User: A lysine on a helix stands out at this site, where the antibody's third heavy-chain loop gathers around it. The target is a transcriptional regulator from Halobacteriales.

Target sequence: MAPDERDRDDETGQFTEEYPPDDFVAAIEADGGATGTKDVADAVGCSYELAYKKLRQMADDGTIDRRKVGNVNLWVVDDG

Starting antibody Fv: VH: EVQLVESGGGLVQPGGSLRLSCAASGFTLKSYYISWVRQAPGKGLEWVASIDTYTGFTDYADSVKGRFTISADTSKNTAYLQMNSLRAEDTAVYYCAREDIDNITLHLWGQGTLVTVSS VL: DIQMTQSPSSLSASVGDRVTITCRASQDIYEVLAWYQQKPGKAPKLLIYSTSKLESGVPSRFSGSGSGTDFTLTISSLQPEDFATYYCQQFLDDTWTFGQGTKVEIK

Computed backbone of the complex, before any changes:
Amino acid sequence: MAPDERDRDDETGQFTEEYPPDDFVAAIEADGGATGTKDVADAVGCSYELAYKKLRQMADDGTIDRRKVGNVNLWVVDDG
Amino acid sequence: EVQLVESGGGLVQPGGSLRLSCAASGFTLKSYYISWVRQAPGKGLEWVASIDTYTGFTDYADSVKGRFTISADTSKNTAYLQMNSLRAEDTAVYYCAREDIDNITLHLWGQGTLVTVSS
Amino acid sequence: DIQMTQSPSSLSASVGDRVTITCRASQDIYEVLAWYQQKPGKAPKLLIYSTSKLESGVPSRFSGSGSGTDFTLTISSLQPEDFATYYCQQFLDDTWTFGQGTKVEIK
């Protein structure tokens, strides 16, 4: 059986797997405005490492807040 | 050739200071997370500090907080570890390492530089 | 803090043997675990990331498995160049912890 054609790369598809910041914000909002890295990764459908790197960048640019509960990151959307 | 080269190690007395350098070549430092990891003689690996060279975010192991400062100068393509108030237990080979592009593992490592803290 | 405990601390094996090294985390680290190989006088080398993904250029005799708190590195047929110390490392959030290492000696 041939592999699933949905996952094949083409000139436009090379960028369809980018994970825009809005998807991460939506994942945090869906979890009550604050959530951990793993829960965001699961909701967005990306790896933990990708989620962690993206969330770090978003916190540094002010899109979300970062809190530390002990050594664990909690990612927080404003007003949430 | 992509590589990291540490320098600045040496012998120093307790309470002294040293500044380690981690020179990158073959890639631009500004887009990477850089870590320092140390290894005391005959012992295991211990993470020391990390810097996100894009945002400037830093983090430190509890054992070095307040004494060590990690920094980067992207114009020189070099990261630094300023070590103050050195103690005998800081004696180790210090490695710098770069995260992988796609994950947070330490893919690229330097050769290490030895710091000996002894009275 | 997340603590990583490796077992055994050391082992001796013959060329061709199957070698298994375990790593236990003090709490759930999901799949966020890497394995490194270090030969005497050299920097560590990444072998496996995300528990089971083989780094480019690493021989297929190396494999990783596990999840949650219990993880395993397996060398299916030990070779003379596999004499080294092996470290696991977790990366959950900003808490980067190495195991204490496992020294593999070739008989």

How do the two meet?

Advisor: All structures here are modeled, so every binding effect is a prediction rather than a measurement. Binder residues carry HC (heavy chain) or LC (light chain), numbered sequentially along each, and unprefixed residues are the target's.

That lysine is Lys53, which shares a salt-bridge partner, HC Glu99, with Arg56. The light chain covers Tyr48 and Tyr52, while acidic binder residues meet Arg66 and Lys68 on a strand. Each variant is built on and compared with the template, the best design so far.

User: What happens with HC p.Phe57His, HC p.Ile101Gln and LC p.Ser50Lys?

Advisor: The predicted effect is strongly negative. In the template, HC Phe57 lies against Arg66, the HC Ile101 backbone hydrogen-bonds to Lys53, and LC Ser50 bonds to Glu49. The variant has no reliable placement, so its contacts cannot identify a cause.

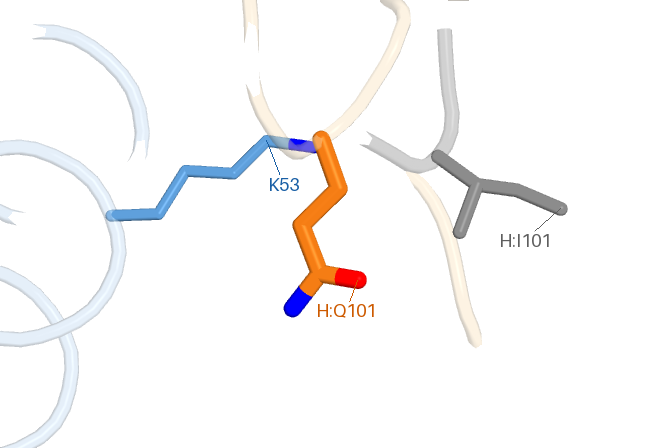
HC p.Ile101Gln beside Lys53, with the old side chain gray, the new one orange and target residues blue. These views use one predicted model apiece and draw its polar contacts as dashes; the text goes by what most predictions agree on, which may be fewer bonds.

User: What about LC p.Val32Asp, p.Leu92Phe and p.Asp94Asn?

Advisor: This variant is far inferior by the score, and its binding mode is uncertain. LC Val32 and LC Leu92 originally cover Tyr48, while LC Asp94 pairs with Arg66 and Lys68. Putting charge beside the ring and neutralizing a salt-bridge partner could both be costly.

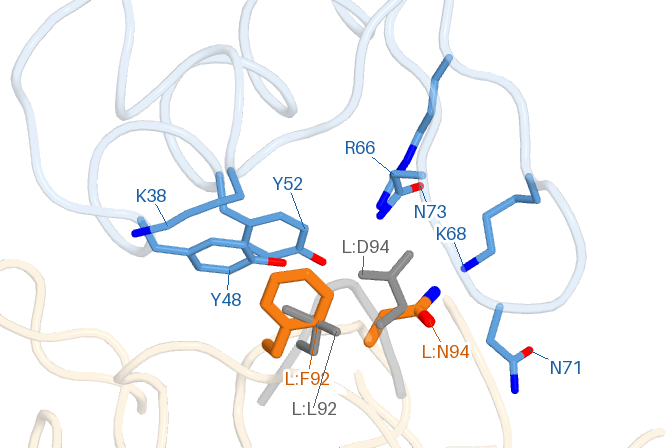
LC p.Asp94Asn and p.Leu92Phe with Tyr48, Tyr52, Arg66 and Lys68.

User: And LC p.Glu31Asp, p.Ser50Lys and p.Leu92Phe?

Advisor: The predicted effect is again strongly negative. Shortening LC Glu31 leaves a negative charge at a position near Glu49. Lysine looks complementary to that glutamate, but it replaces a small hydrogen-bonding serine, and phenylalanine adds bulk by Tyr48. With no dependable model, crowding is only a guess.

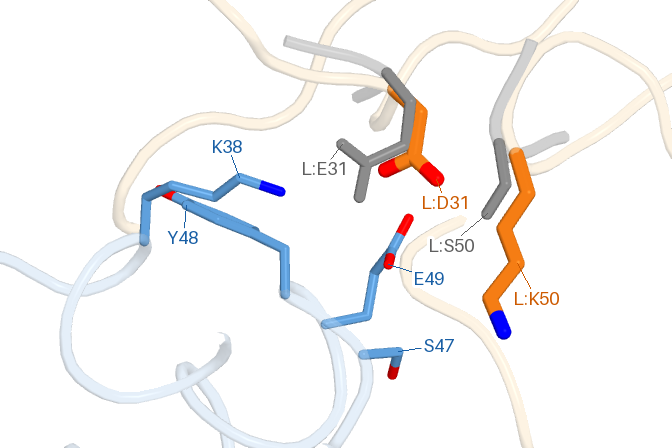
LC p.Glu31Asp and p.Ser50Lys near Tyr48 and Glu49.

User: How do LC p.Asp93Leu, p.Asp94Glu and p.Thr95Leu fare?

Advisor: The predicted effect is neutral, and the template stays. LC Leu93 gives up hydrogen bonds to Thr37 and Tyr48 but rests against Asn71 and Val72. LC Glu94 retains both salt bridges and the Tyr52 contacts, and LC Leu95 still touches Asn71. Keeping the acid may be why this loop tolerates so much change.

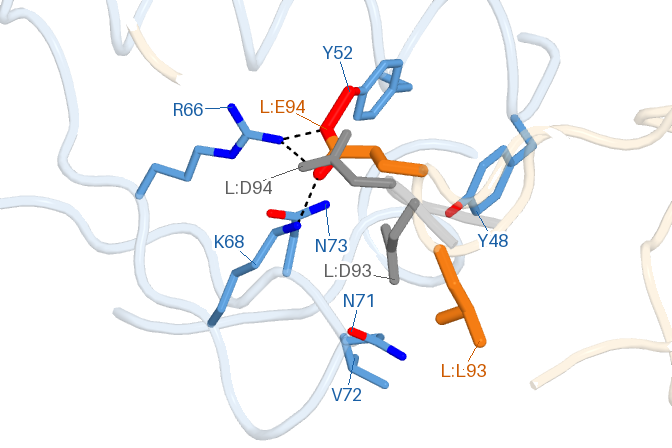
LC p.Asp94Glu and p.Asp93Leu with Tyr52, Arg66, Lys68 and Val72.

User: What of LC p.Ser50Lys with LC p.Asp93Asn?

Advisor: The pair is much inferior by the score and cannot be placed reliably. The edits alter hydrogen-bond partners of Glu49, Thr37 and Tyr48. Since LC Asp93 is replaceable in the previous variant, suspicion falls on LC Lys50, common to three poor variants though never tested alone.

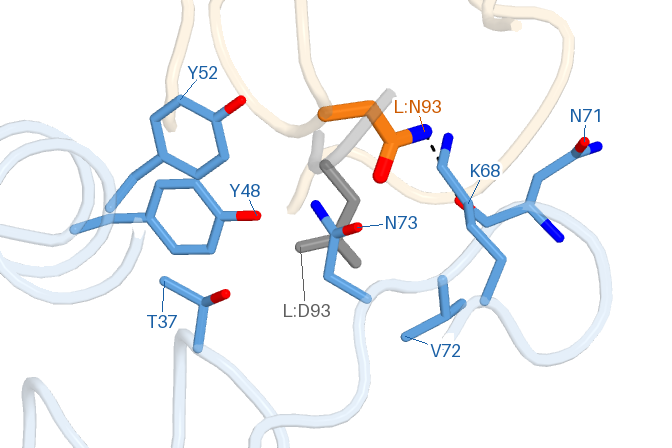
LC p.Asp93Asn near Thr37, Tyr48 and Val72.

User: What do HC p.Glu99Tyr and LC p.Phe91Glu do?

Advisor: Their predicted effect is negative, with no trustworthy arrangement. Tyrosine cannot reproduce the salt bridges from HC Glu99 to Lys53 and Arg56, a plausible cost. The other edit puts charge where LC Phe91 only grazes Tyr48.

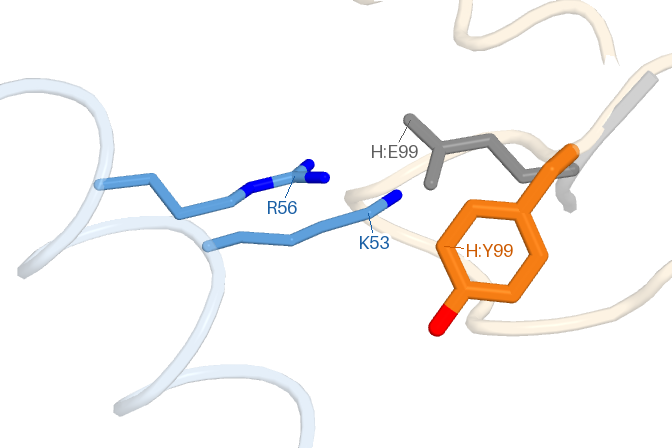
HC p.Glu99Tyr with Lys53 and Arg56.

User: And HC p.Thr55Asn with LC p.Asp94Arg?

Advisor: By the score, this one is inferior, and its placement is unresolved. HC Thr55 merely brushes Asp60, whereas the LC edit reverses a charge facing Arg66 and Lys68. Repulsion there seems the likelier explanation.

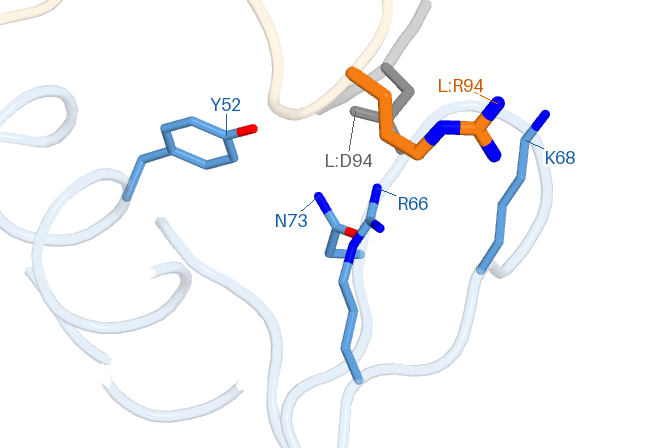
LC p.Asp94Arg with Tyr52, Arg66 and Lys68.

User: What comes of HC p.Phe57Tyr and LC p.Leu92Ile?

Advisor: The predicted effect is positive, and both edits enter the template. HC Tyr57 keeps an aromatic ring against Arg66, and LC Ile92 keeps a hydrocarbon surface against Tyr48. A few contacts elsewhere disappear, including the bond from LC Asp93 to Thr37, so the contacts do not explain the gain.

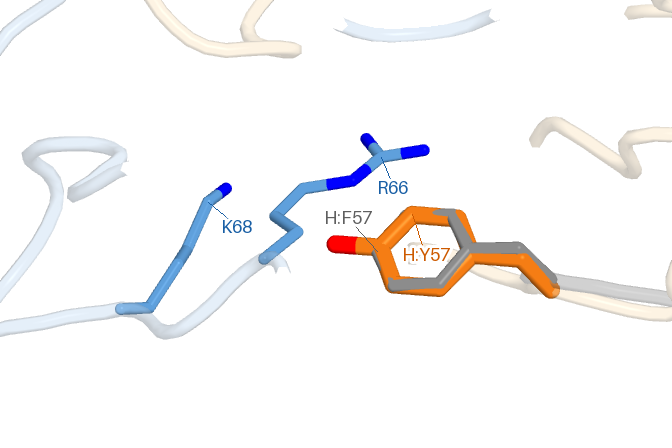
HC p.Phe57Tyr with Arg66 and Lys68.

User: How about HC p.Tyr54Trp, p.Glu99Gln and p.Asn103Ser?

Advisor: They give a large negative predicted effect and no convincing complex. HC Tyr54 originally leans on Asp60, and HC Asn103 only skims Glu49 and Lys53. Glutamine keeps the shape of HC Glu99 without its charge. Both variants lacking that acid do poorly, which suggests it matters, though neither isolates it.

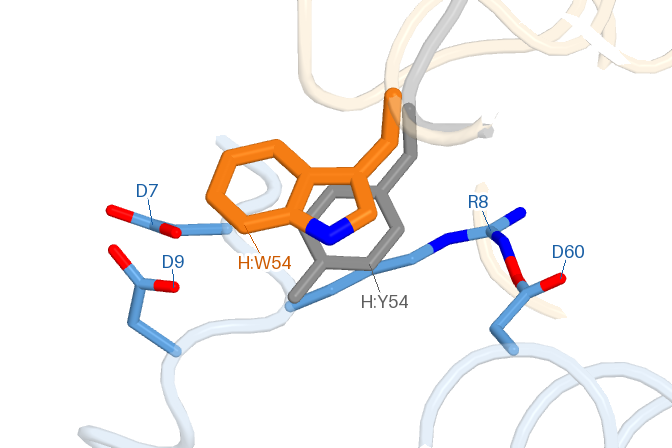
HC p.Tyr54Trp near Arg8 and Asp60.

User: And HC p.Asp102Gly with LC p.Val32Leu?

Advisor: The result is inferior by the score. LC Leu32 still meets Tyr48 but loses Glu49, while HC Gly102 trades a faint Lys53 contact for other faint ones. The binder shifts, reaching Thr12 as HC Tyr33 leaves Arg56 and Arg66. Glycine may loosen the loop, but the two edits cannot be separated here.

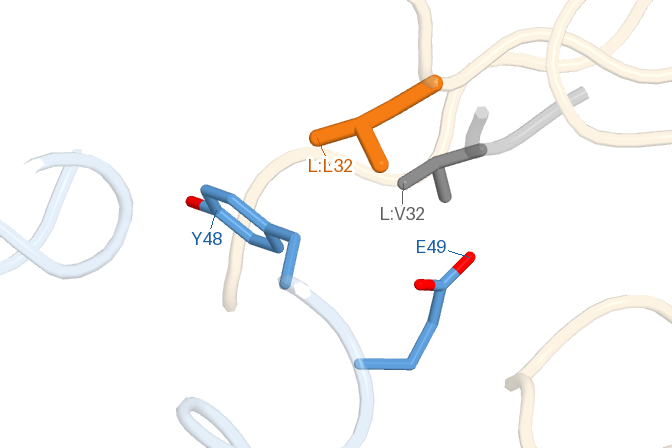
LC p.Val32Leu with Tyr48 and Glu49.

User: What follows from HC p.Ser31Arg, HC p.Asp100Glu and LC p.Val32Arg?

Advisor: The predicted effect is sharply negative, leaving the binding mode undefined. HC Ser31 has no consistent partner, and HC Asp100 reaches Lys53 through its backbone. LC Arg32 puts a long, charged group where valine fits against Tyr48 and Glu49. Like aspartate earlier, it may suit that spot poorly.

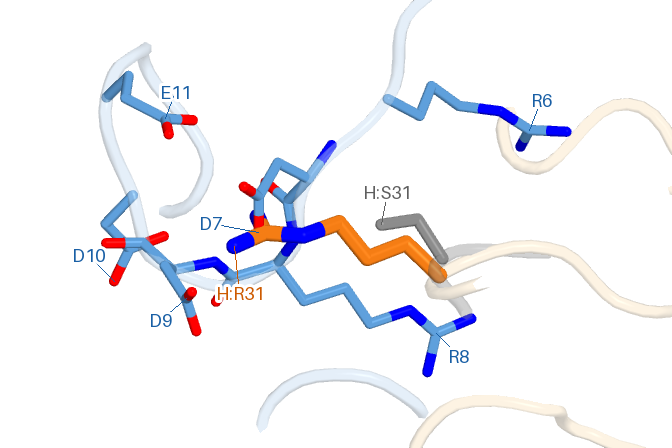
HC p.Ser31Arg near target residues Arg6 through Glu11.

User: What about HC p.Ser31Trp, LC p.Tyr30Lys and LC p.Ile92Val?

Advisor: That combination is far inferior by the score, with no credible placement. LC Tyr30 normally touches Lys38 and Tyr48, so lysine could repel the first and uncover the second. Valine also offers Tyr48 less surface, while tryptophan adds bulk at a position without a regular contact.

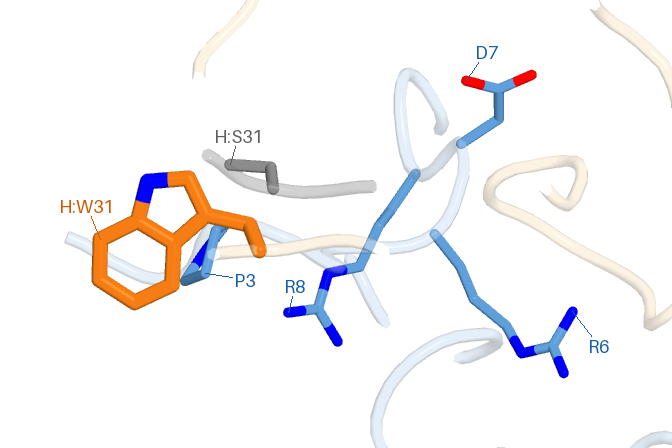
HC p.Ser31Trp near Pro3, Arg6, Asp7 and Arg8.

User: And HC p.Tyr32Glu with HC p.Asp100Trp?

Advisor: Here the predicted effect is negative. HC Glu32, at a previously unengaged position, forms a salt bridge with Arg8. HC Trp100 rests on that arginine too, keeping the backbone bond to Lys53. But the binder moves, separating HC Asp59 from Lys68 and HC Tyr54 from Asp60. The new contacts apparently fail to repay those losses.

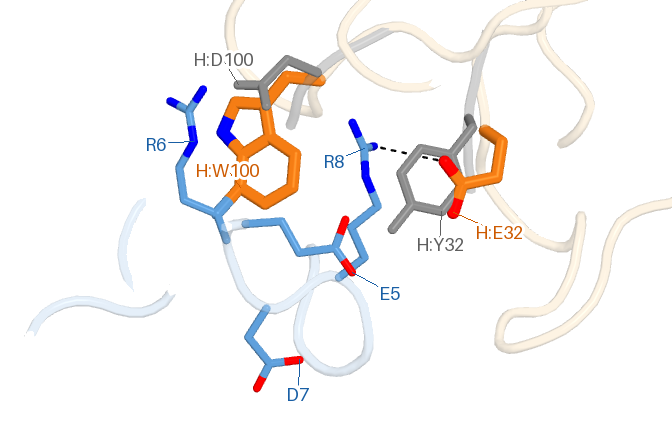
HC p.Asp100Trp and p.Tyr32Glu near target residues Glu5 through Arg8.

User: How do HC p.Tyr33Trp and p.Ile104Asp compare?

Advisor: They are much inferior by the score. HC Asp104 gains a salt bridge to Lys53 but gives up isoleucine's packing across Glu49, Tyr52 and Lys53. HC Trp33 meets Lys53 instead of Arg56 and Arg66, and the shifted binder loses contacts with Asp60. One ion pair seems a poor exchange for that fit.

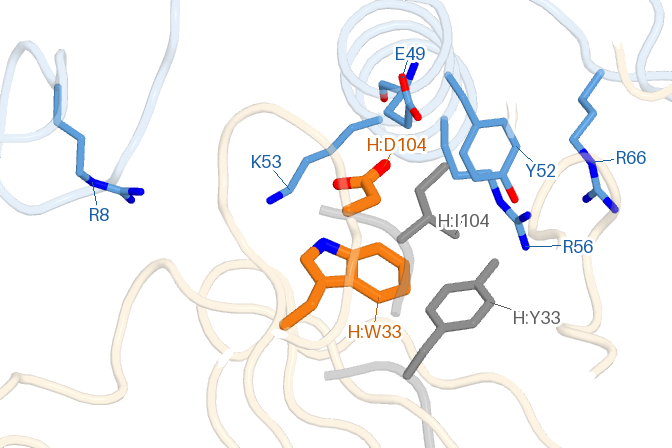
HC p.Ile104Asp and p.Tyr33Trp with Glu49, Tyr52, Lys53 and Arg56.

User: What about HC p.Lys30Ser, HC p.Ile101Tyr and LC p.Asp93Glu?

Advisor: A strongly negative effect is predicted. The HC positions make little contact before or after. LC Glu93 touches Asn71 and Val72 but lacks aspartate's hydrogen bonds to Tyr48, Lys68 and Asn73, and the binder shifts. Those losses may contribute, although the earlier neutral variant with leucine here argues against blaming this position alone.

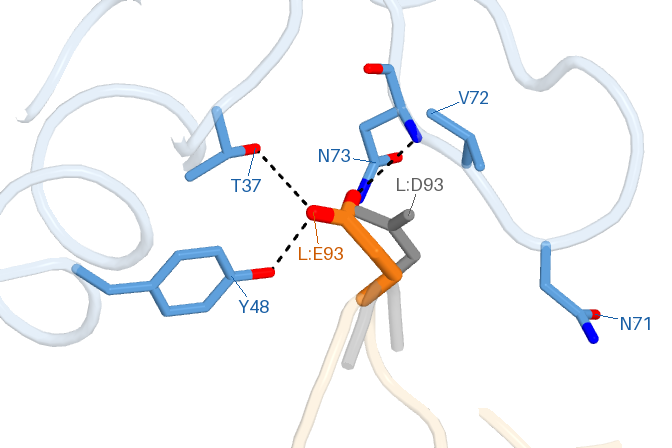
LC p.Asp93Glu with Tyr48, Asn71, Val72 and Asn73.

User: And LC p.Tyr30Gln, p.Phe91Tyr and p.Ile92Phe?

Advisor: The score marks this variant as far inferior, and its position on the target is uncertain. The original residues cover Lys38, Tyr48 and Tyr52, so removing one ring while enlarging two side chains may spoil the fit. All three variants containing LC Phe92 fare badly, always alongside other edits.

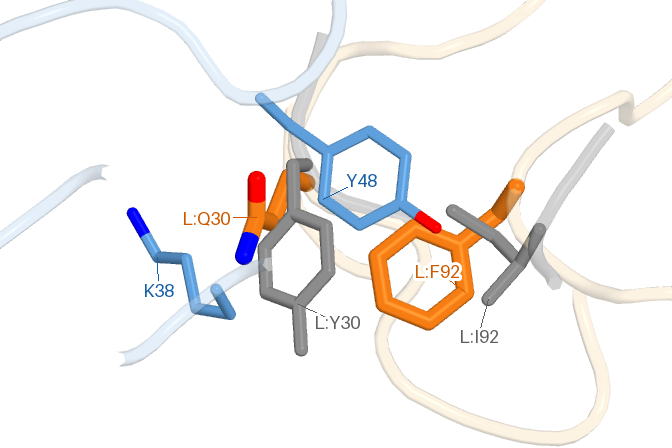
LC p.Ile92Phe and p.Tyr30Gln with Lys38 and Tyr48.

User: What happens with HC p.Tyr33Arg, LC p.Val32Leu and LC p.Phe91Asn?

Advisor: The predicted effect is positive, and all three join the template. HC Arg33 still lies against Arg56 and adds a salt bridge to Asp60, despite the like charges of Arg56 and Arg66 nearby. LC Leu32 extends valine's coverage to Tyr52, and LC Asn91 replaces ring packing with a backbone hydrogen bond to that tyrosine.

As the binder shifts, HC Tyr57 bonds to Asp65 and the Arg66 backbone, and HC Asp59 pairs with Arg66, while LC Asp93 releases Tyr48. LC Leu32 also appears in an inferior variant, so its value may depend on the accompanying edits.

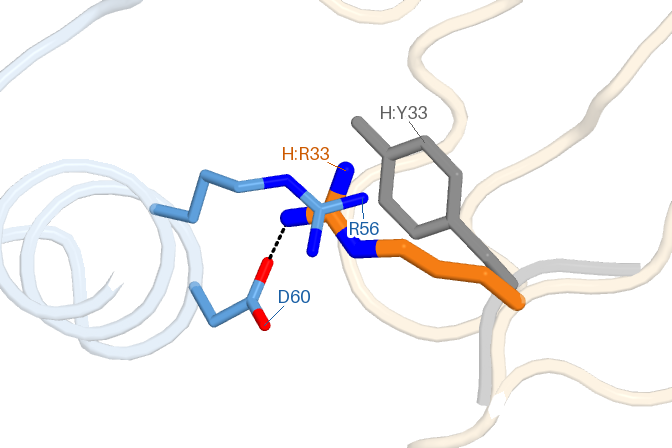
HC p.Tyr33Arg with Arg56 and Asp60.

User: And HC p.Asp52Ser, HC p.His107Leu and LC p.Glu55Gln?

Advisor: This variant is superior by the score and becomes the template. HC Ser52 replaces a like-charge encounter with Asp60 by a hydrogen bond. HC Tyr54 also reaches Asp61, and HC Asn103 bonds to Lys53, though LC Asp94 stops packing against Tyr52. The other two positions make no lasting target contact, so relieved repulsion is the likeliest explanation, without being isolated.

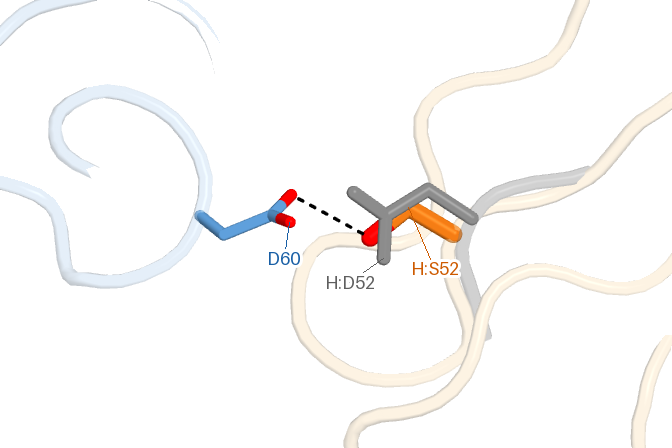
HC p.Asp52Ser with Asp60.

User: Which design is best overall?

Advisor: That last template, which is far superior to the start by the score and has a confidently predicted interface.

Final sequence: VH: EVQLVESGGGLVQPGGSLRLSCAASGFTLKSYRISWVRQAPGKGLEWVASISTYTGYTDYADSVKGRFTISADTSKNTAYLQMNSLRAEDTAVYYCAREDIDNITLLLWGQGTLVTVSS VL: DIQMTQSPSSLSASVGDRVTITCRASQDIYELLAWYQQKPGKAPKLLIYSTSKLQSGVPSRFSGSGSGTDFTLTISSLQPEDFATYYCQQNIDDTWTFGQGTKVEIK

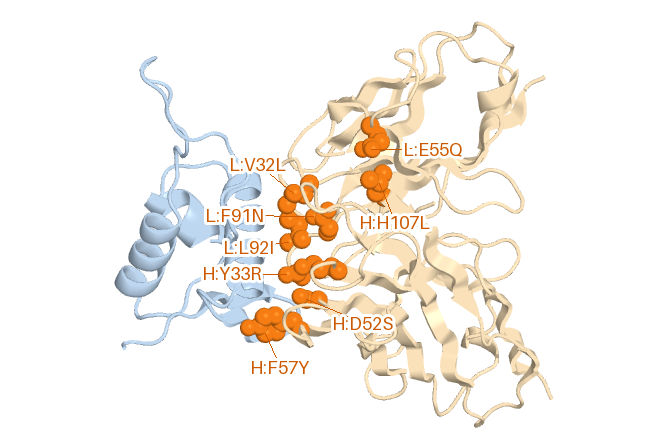
The final complex, with the target pale blue, the binder pale orange and side chains that differ from the start as orange spheres.

User: What does this target want from a binder?

Advisor: The predictions favor acids at HC 59, HC 99 and LC 94, facing the basic patch of Arg56, Arg66 and Lys68. Neighboring Asp60 favors different partners: arginine at HC 33 and a small hydrogen-bonding residue at HC 52. Tyrosine at HC 57 offers both a ring for Arg66 and a hydroxyl for polar contacts.

Around Tyr48, Tyr52 and Lys53, they favor tyrosine at LC 30 and aliphatic side chains at LC 32, LC 92 and HC 104, with serine at LC 50 for Glu49.

They disfavor removing the acids at HC 99 or LC 94, adding charge at the packing positions, placing lysine at LC 50 or phenylalanine at LC 92, and trading established contacts for the target's N-terminal stretch. Because every variant combines edits, each preference remains an inference.